Researcher: The target is a SPOR domain-containing protein from Lacibacter. The site is a largely helical surface bordered by strand and loop residues, and the binder is a nanobody, numbered sequentially along its chain.

Target: MQIKKIIYTILLPVVLAACTGPKTTTSAPPKEKTVTKKMVNGYQLQVLNTTDRTEALNAKSLLLTKYPQQKTFLMYQSPYYKIRFGNFLTQTEALSYQKKVKTHFTNVFVIPAKFEIKVRE

Starting nanobody: QVQLVEYGGGSVQAGGYLRLSCVASGSTFRPFLWGWYRQAPGKERELVASILSSGRADYADSVKGRFTISRDNAKNTVYLQMNSLKPEDTAVYYCAAYIIRAGLSTYWGQGTQVTVSS

Structure prediction before any mutation:
Amino acid sequence: MQIKKIIYTILLPVVLAACTGPKTTTSAPPKEKTVTKKMVNGYQLQVLNTTDRTEALNAKSLLLTKYPQQKTFLMYQSPYYKIRFGNFLTQTEALSYQKKVKTHFTNVFVIPAKFEIKVRE
Amino acid sequence: QVQLVEYGGGSVQAGGYLRLSCVASGSTFRPFLWGWYRQAPGKERELVASILSSGRADYADSVKGRFTISRDNAKNTVYLQMNSLKPEDTAVYYCAAYIIRAGLSTYWGQGTQVTVSS
């Protein structure tokens, strides 16, 4: 599962301080929050391993249609086209999707994977 | 509109065999993927065999070596040869066809009963 983060900008106007003691009456604008990319260890599903590129593209289309909120990857490792599915942070989540994807493909395996996630700071 | 019809179900004794067929009628299309599914009473429907347009077949572990899926593209037909049948193979068997044209369409047959007595 790709972690999709909403990027937002926090920009606050200068705050007038009604304060006691020696305090500045001006606040700096709030720092705009940044989104960084972090590599993490997790899981993906291996769904198809075929020498036929068209079969791989069709399997990718099936998965994108049935599971539009998940990512599907077409990879080439000669002579095979491989379809991998999802970026899952936990094994439990990967196993849940394995059951779902097994309704379409008989040989679906949970594999360890590294992938990027977007992290708000 | 595509319609799938299964044929060949019935009752046999353990160790016997059956051959199912599923015929697609409708527009001029070719499924990129056919599947045979089964559902026993009180159980979830499971995929037991699938076949891609290339003829590559894959099987659930429970049927490997006993079942063979094949396709005849000219007849828009998929087959399931079931050998060495066991009582646990008793189920309603369904075929499914996955077709990609402007998008994905999935079609199902009505099901055919297979009963294997001990």

Modeller: Every structure and change in binding discussed here is calculated, and none is measured. Each mutant is compared with the parent, meaning the best design so far.

Researcher: What happens with aspartate in place of the binder's Thr106, in CDR3, which hydrogen-bonds to target Lys66?

Modeller: It is predicted to diminish binding greatly, and no reliable bound arrangement emerges. Aspartate beside lysine looks attractive, but stripping water from its charge may cost more than the pairing returns.

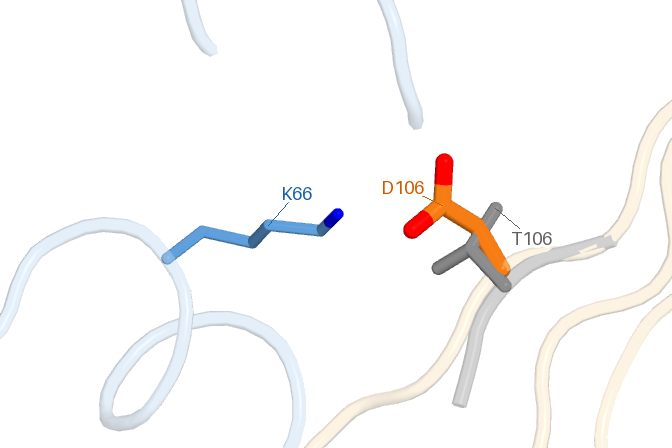
Aspartate in place of Thr106, overlaid on the parent's pose near target Lys66, with the old side chain gray, the new one orange and target residues blue. Dashes in these pictures mark polar contacts in a single prediction; some don't hold up in repeat predictions, and the text doesn't count them.

Researcher: And asparagine in place of Arg56, in CDR2, which hydrogen-bonds to the backbone of target Asn49?

Modeller: Predicted binding is essentially unchanged, so the parent stays. Asn56 only grazes target Thr50 and Glu55, suggesting that the arginine's hydrogen bond is dispensable.

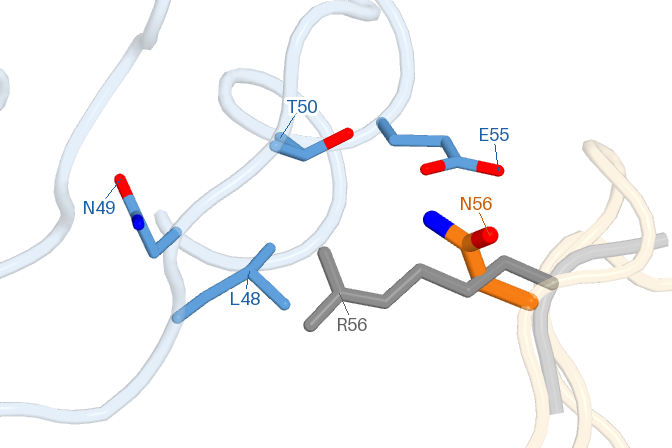
Asparagine in place of Arg56, near target Asn49, Thr50 and Glu55.

Researcher: Take tyrosine in place of Phe32 in CDR1, with methionine in place of Tyr98, valine in place of Leu104 and isoleucine in place of Thr106 in CDR3. Phe32 rests against target Asn58, Ala59 and Leu62; the others contact target Leu62, Thr65, Lys66 and His104.

Modeller: Together they are predicted to diminish binding sharply, leaving no dependable complex. Methionine and isoleucine lack the hydroxyls of the residues they replace, which may cost hydrogen bonds, but no single mutation can be blamed.

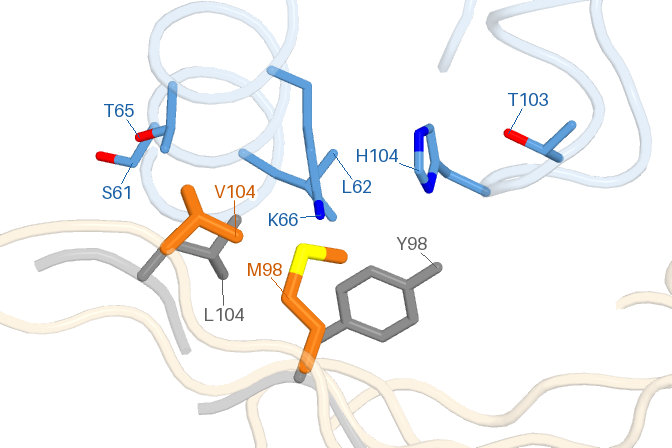
Methionine in place of Tyr98 and valine in place of Leu104, overlaid on the parent's pose near target Leu62, Lys66 and His104.

Researcher: What about aspartate in place of Ser50, in CDR2, which lightly touches target Thr106?

Modeller: This is predicted to diminish binding severely. The nanobody's placement becomes uncertain, perhaps because a larger, charged group fits poorly there.

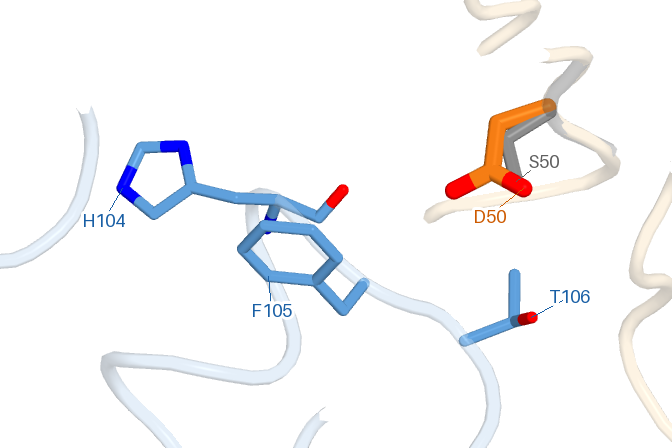
Aspartate in place of Ser50, overlaid on the parent's pose near target His104, Phe105 and Thr106.

Researcher: Suppose CDR2 has alanine in place of Leu52, lysine in place of Ser53, asparagine in place of Arg56 and tyrosine in place of Asp58. The first two originals touch target Glu55, Ser53 only faintly; the others hydrogen-bond to target Asn49 and Asn107.

Modeller: That combination is predicted to diminish binding greatly, with no trustworthy pose. Asn56 is tolerated alone, so suspicion falls on the other mutations or their interplay.

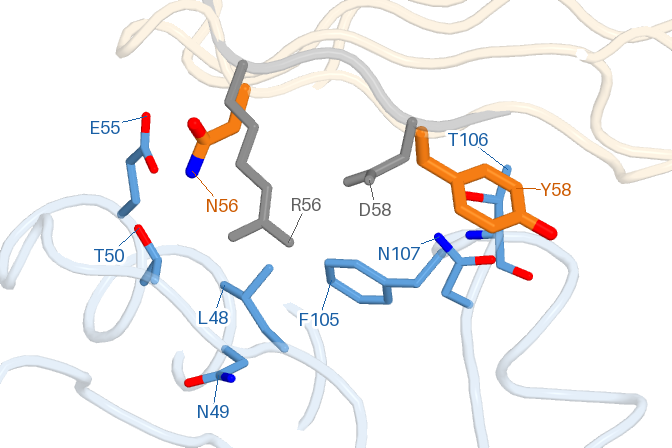
Tyrosine in place of Asp58 and asparagine in place of Arg56, overlaid on the parent's pose near target Asn49, Glu55 and Asn107.

Researcher: How does methionine fare in place of Phe32, the ring against target Asn58, Ala59 and Leu62?

Modeller: It is predicted to diminish binding steeply, and its contacts cannot be assigned reliably. A flexible chain may substitute poorly for a rigid, flat ring.

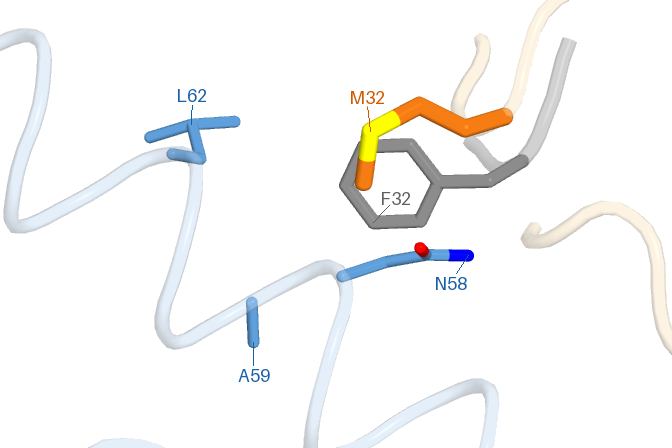
Methionine in place of Phe32, near target Asn58, Ala59 and Leu62.

Researcher: And arginine in place of Leu52, which lies against target Glu55?

Modeller: Arginine is predicted to diminish binding greatly. No convincing complex forms despite the opposite charges, so this position probably needs nonpolar packing.

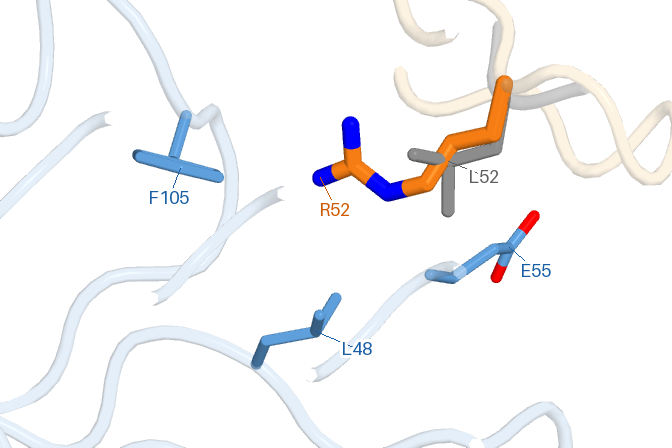
Arginine in place of Leu52, near target Leu48, Glu55 and Phe105.

Researcher: What about leucine in place of Phe32, at its contact with target Asn58, Ala59 and Leu62?

Modeller: Leucine is predicted to diminish binding sharply, without a settled pose. Taken with methionine, it suggests that hydrophobicity alone is insufficient and that the ring's size or shape matters.

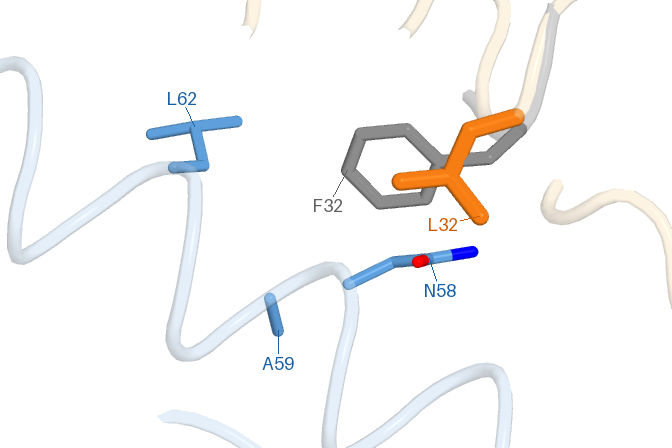
Leucine in place of Phe32, overlaid on the parent's pose near target Asn58, Ala59 and Leu62.

Researcher: And phenylalanine in place of Leu52, which rests on target Glu55?

Modeller: It is predicted to boost binding greatly, and this mutant becomes the parent. Phe52 keeps the contact with target Glu55 and reaches Leu48 and Phe105, probably covering a hydrophobic patch that leucine cannot span. Elsewhere, binder Arg56 gains a salt bridge to target Glu55, while binder Ser54 loses its backbone hydrogen bond to that glutamate and binder Asp58 loses its bond to target Asn107.

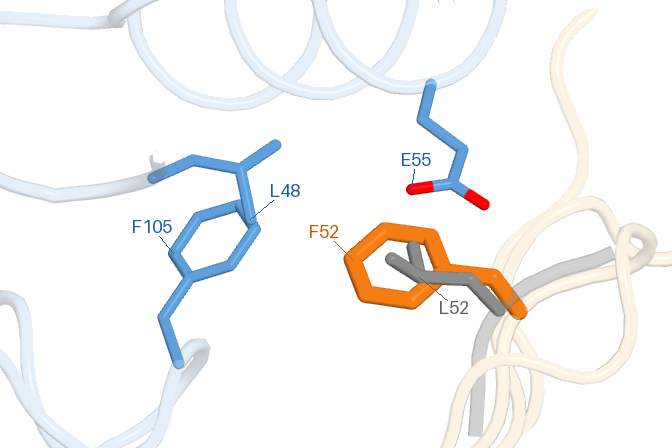
Phenylalanine in place of Leu52, near target Leu48, Glu55 and Phe105.

Researcher: Take isoleucine in place of Arg30, asparagine in place of Arg56, serine in place of Asp58 and leucine in place of Ile100. Arg30, in CDR1, has no lasting target contact. Arg56 engages target Asn49 and Glu55, Asp58 skims target Thr106 and Asn107, and Ile100, in CDR3, meets target Asn58.

Modeller: The set is predicted to boost binding, and all four mutations pass into the new parent. Asn56 lies against target Glu55 and hydrogen-bonds to it, while Leu100 touches target Ser61 as well as Asn58. Ser58 remains marginal, and Ile30 makes no consistent contact. The new bond and packing may help, but their contributions cannot be separated.

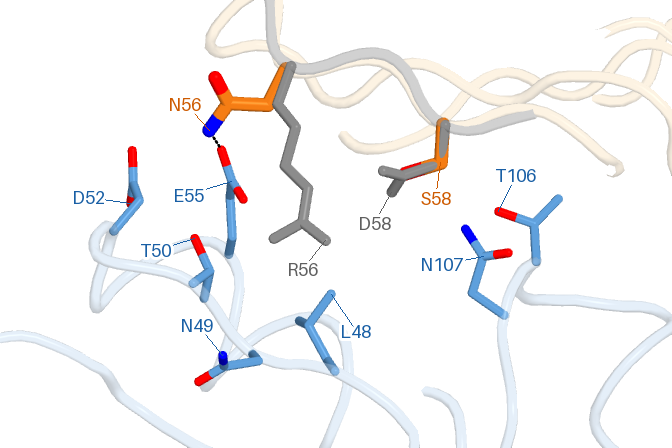
Asparagine in place of Arg56 and serine in place of Asp58, near target Asn49, Glu55 and Asn107.

Researcher: Consider methionine in place of Asn56, tyrosine in place of Ser58, and threonine in place of both Tyr98 and Leu100. Tyr98 leans on target Leu62 and hydrogen-bonds to target His104; the others make the contacts just described.

Modeller: These are predicted to diminish binding severely, leaving the arrangement unresolved. The short threonines may remove packing, and methionine is a poor replacement for a hydrogen-bond donor.

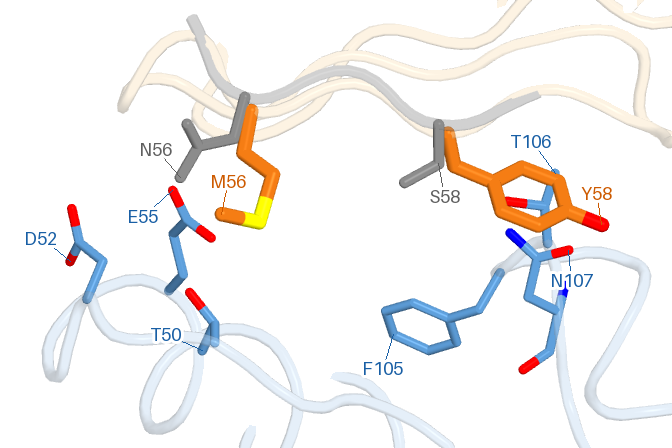
Methionine in place of Asn56 and tyrosine in place of Ser58, overlaid on the parent's pose near target Glu55, Thr106 and Asn107.

Researcher: What of aspartate in place of Phe32, valine in place of Leu33, lysine in place of Phe52 and threonine in place of Tyr98? The three rings contact target Leu48, Glu55, Asn58, Leu62 and His104. Leu33, in CDR1, brushes target Leu62, His104 and Phe105.

Modeller: This mutant is predicted to diminish binding greatly and has no credible pose. Exchanging rings for charged or small polar groups probably dismantles much of the packing.

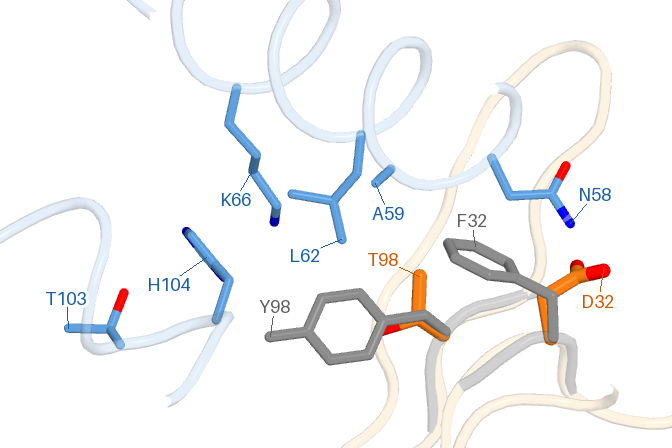
Threonine in place of Tyr98 and aspartate in place of Phe32, overlaid on the parent's pose near target Asn58, Leu62 and His104.

Researcher: Suppose we have tyrosine in place of Phe32, proline in place of Ser50, alanine in place of Ser58 and phenylalanine in place of Tyr98. The original rings meet target Asn58, Leu62 and His104, and both serines graze target Thr106.

Modeller: Jointly, they are predicted to diminish binding sharply, with no reliable interface. Phe98 lacks the hydroxyl for bonding to target His104, and proline may distort the backbone, but neither effect is isolated.

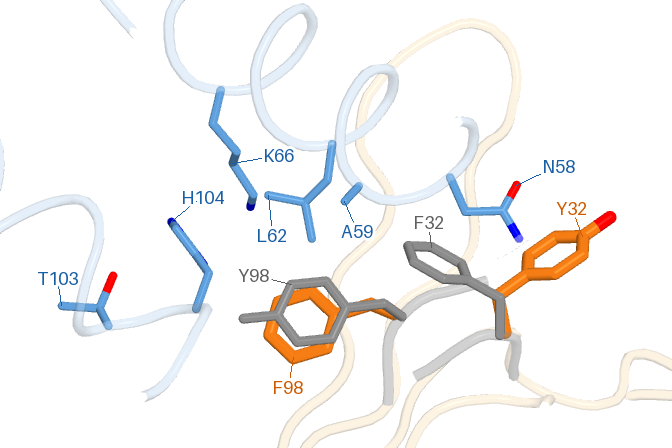
Phenylalanine in place of Tyr98 and tyrosine in place of Phe32, overlaid on the parent's pose near target Asn58, Leu62 and His104.

Researcher: And histidine in place of Leu33, asparagine in place of Ser54, isoleucine in place of Tyr98 and alanine in place of Thr106? Leu33 makes only glancing contacts; the others hydrogen-bond to target Glu55, His104 and Lys66, respectively.

Modeller: The combination is predicted to diminish binding steeply. No clear placement emerges, plausibly because several polar anchors change at once.

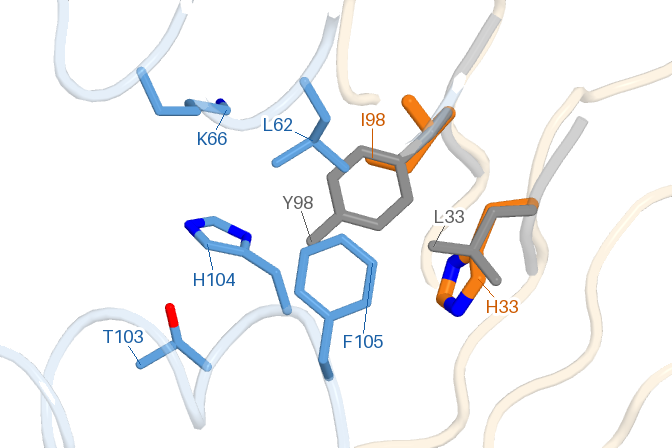
Isoleucine in place of Tyr98 and histidine in place of Leu33, overlaid on the parent's pose near target Leu62, His104 and Phe105.

Researcher: Take arginine in place of Phe32, tyrosine in place of Phe52, threonine in place of Ser58 and histidine in place of Tyr98. The original rings cover target Leu48, Glu55, Asn58, Leu62 and His104, while Ser58 skims target Thr106 and Asn107.

Modeller: They are predicted to diminish binding greatly, and the complex is too uncertain to interpret. More polar side chains may suit the target's leucines poorly.

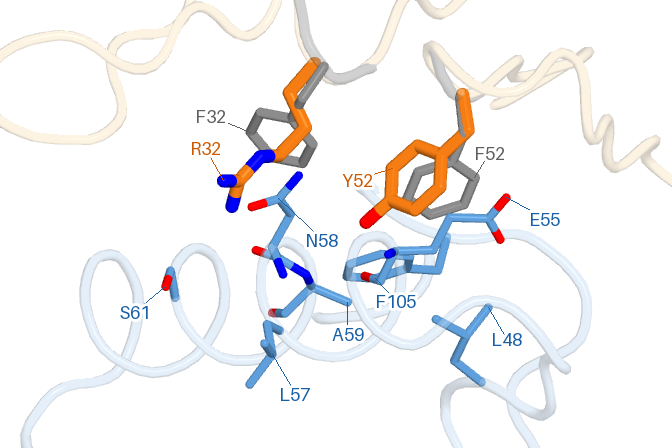
Tyrosine in place of Phe52 and arginine in place of Phe32, overlaid on the parent's pose near target Leu48, Glu55 and Asn58.

Researcher: How about isoleucine in place of Phe32, methionine in place of Leu33, threonine in place of Leu100 and glutamine in place of Thr106? Phe32 and Leu100 together cover target Asn58, Ser61 and Leu62, Leu33 touches only lightly, and Thr106 bonds to target Lys66.

Modeller: This set is predicted to diminish binding, though less drastically. Gln106 keeps the hydrogen bond and Met33 stays marginal. However, Ile32 retains only target Asn58, Thr100 has no persistent contact, and binder Leu104 loses target Lys66. Thinner packing along the helix is the likely cost.

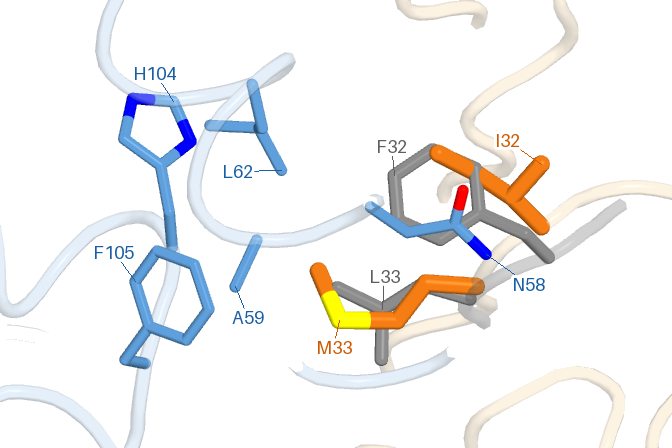
Isoleucine in place of Phe32 and methionine in place of Leu33, near target Asn58, Leu62 and His104.

Researcher: And arginine in place of Leu104, which nestles against target Leu62, Thr65 and Lys66?

Modeller: That mutation is predicted to diminish binding severely. Arg104 makes no sustained contact, perhaps because its charge suits neither target Leu62 nor the positive Lys66. Binder Ser54, Ser58 and Tyr98 gain packing against target Glu55, Thr106 and His104, respectively, without compensating.

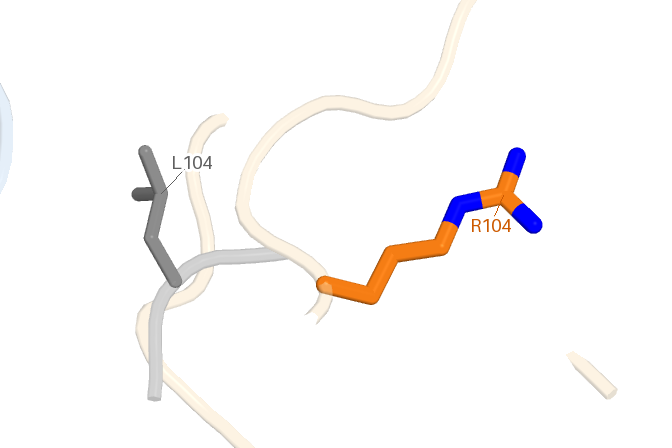
Arginine in place of Leu104, with the parent overlaid on the mutant's pose and no target residue close enough to draw.

Researcher: Consider tyrosine in place of Phe32, leucine in place of Phe52, phenylalanine in place of Asn56 and tryptophan in place of Tyr59. Phe32 meets target Asn58 and Leu62, Phe52 and Asn56 together cover target Leu48 and Glu55, and Tyr59, in CDR2, brushes target Thr106 and Asn107.

Modeller: These are predicted to diminish binding greatly, yielding no dependable pose. Returning to Leu52 undoes a mutation favored on its own and probably contributes, though the others may too.

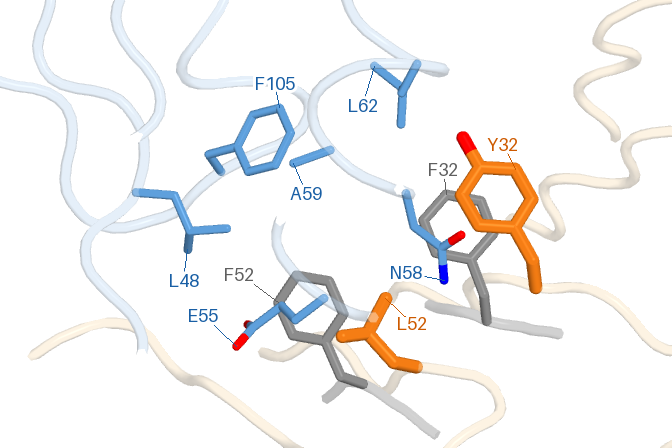
Tyrosine in place of Phe32 and leucine in place of Phe52, near target Leu48, Glu55, Asn58 and Leu62.

Researcher: Which design is best overall?

Modeller: The parent carrying Ile30, Phe52, Asn56, Ser58 and Leu100. Its interface is confidently modelled, and its mutations together are predicted to boost binding greatly over the start.

Final nanobody: QVQLVEYGGGSVQAGGYLRLSCVASGSTFIPFLWGWYRQAPGKERELVASIFSSGNASYADSVKGRFTISRDNAKNTVYLQMNSLKPEDTAVYYCAAYILRAGLSTYWGQGTQVTVSS

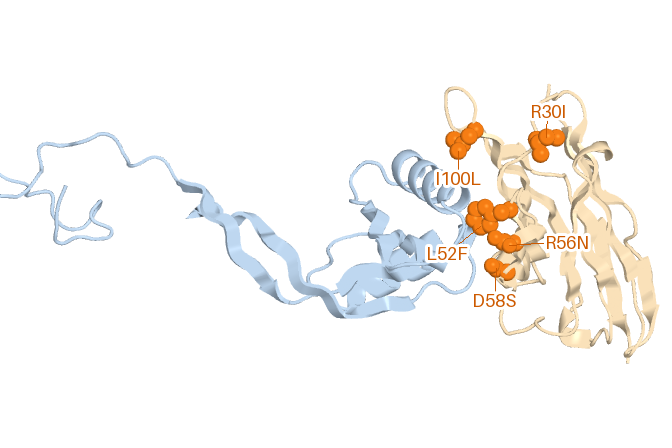
The final complex, with the target pale blue, the binder pale orange and side chains that differ from the start as orange spheres.

Researcher: What does this target want from a binder?

Modeller: The predictions favor hydrophobic side chains of particular shapes: Phe52 against target Leu48 and Glu55, Phe32 against target Asn58 and Leu62, and Leu104 against target Leu62, Thr65 and Lys66. Single mutations support each choice, whereas Leu100 is supported only in combination.

Around these, the favored design has neutral hydrogen-bonding groups: Ser54 and Asn56 for target Glu55, Tyr98 for target His104, and Thr106 for target Lys66. Every mutant replacing Tyr98 fares far worse, though none changes it alone. In the unmutated framework, Tyr37 meets target Thr103, Leu47 covers target His104 through Thr106, and Glu44 forms a salt bridge with target Lys99.

The predictions argue against giving up the ring at binder position 32 or 52. They also disfavor aspartate at binder position 50 or 106 and arginine at 52 or 104, even where an opposite charge lies nearby.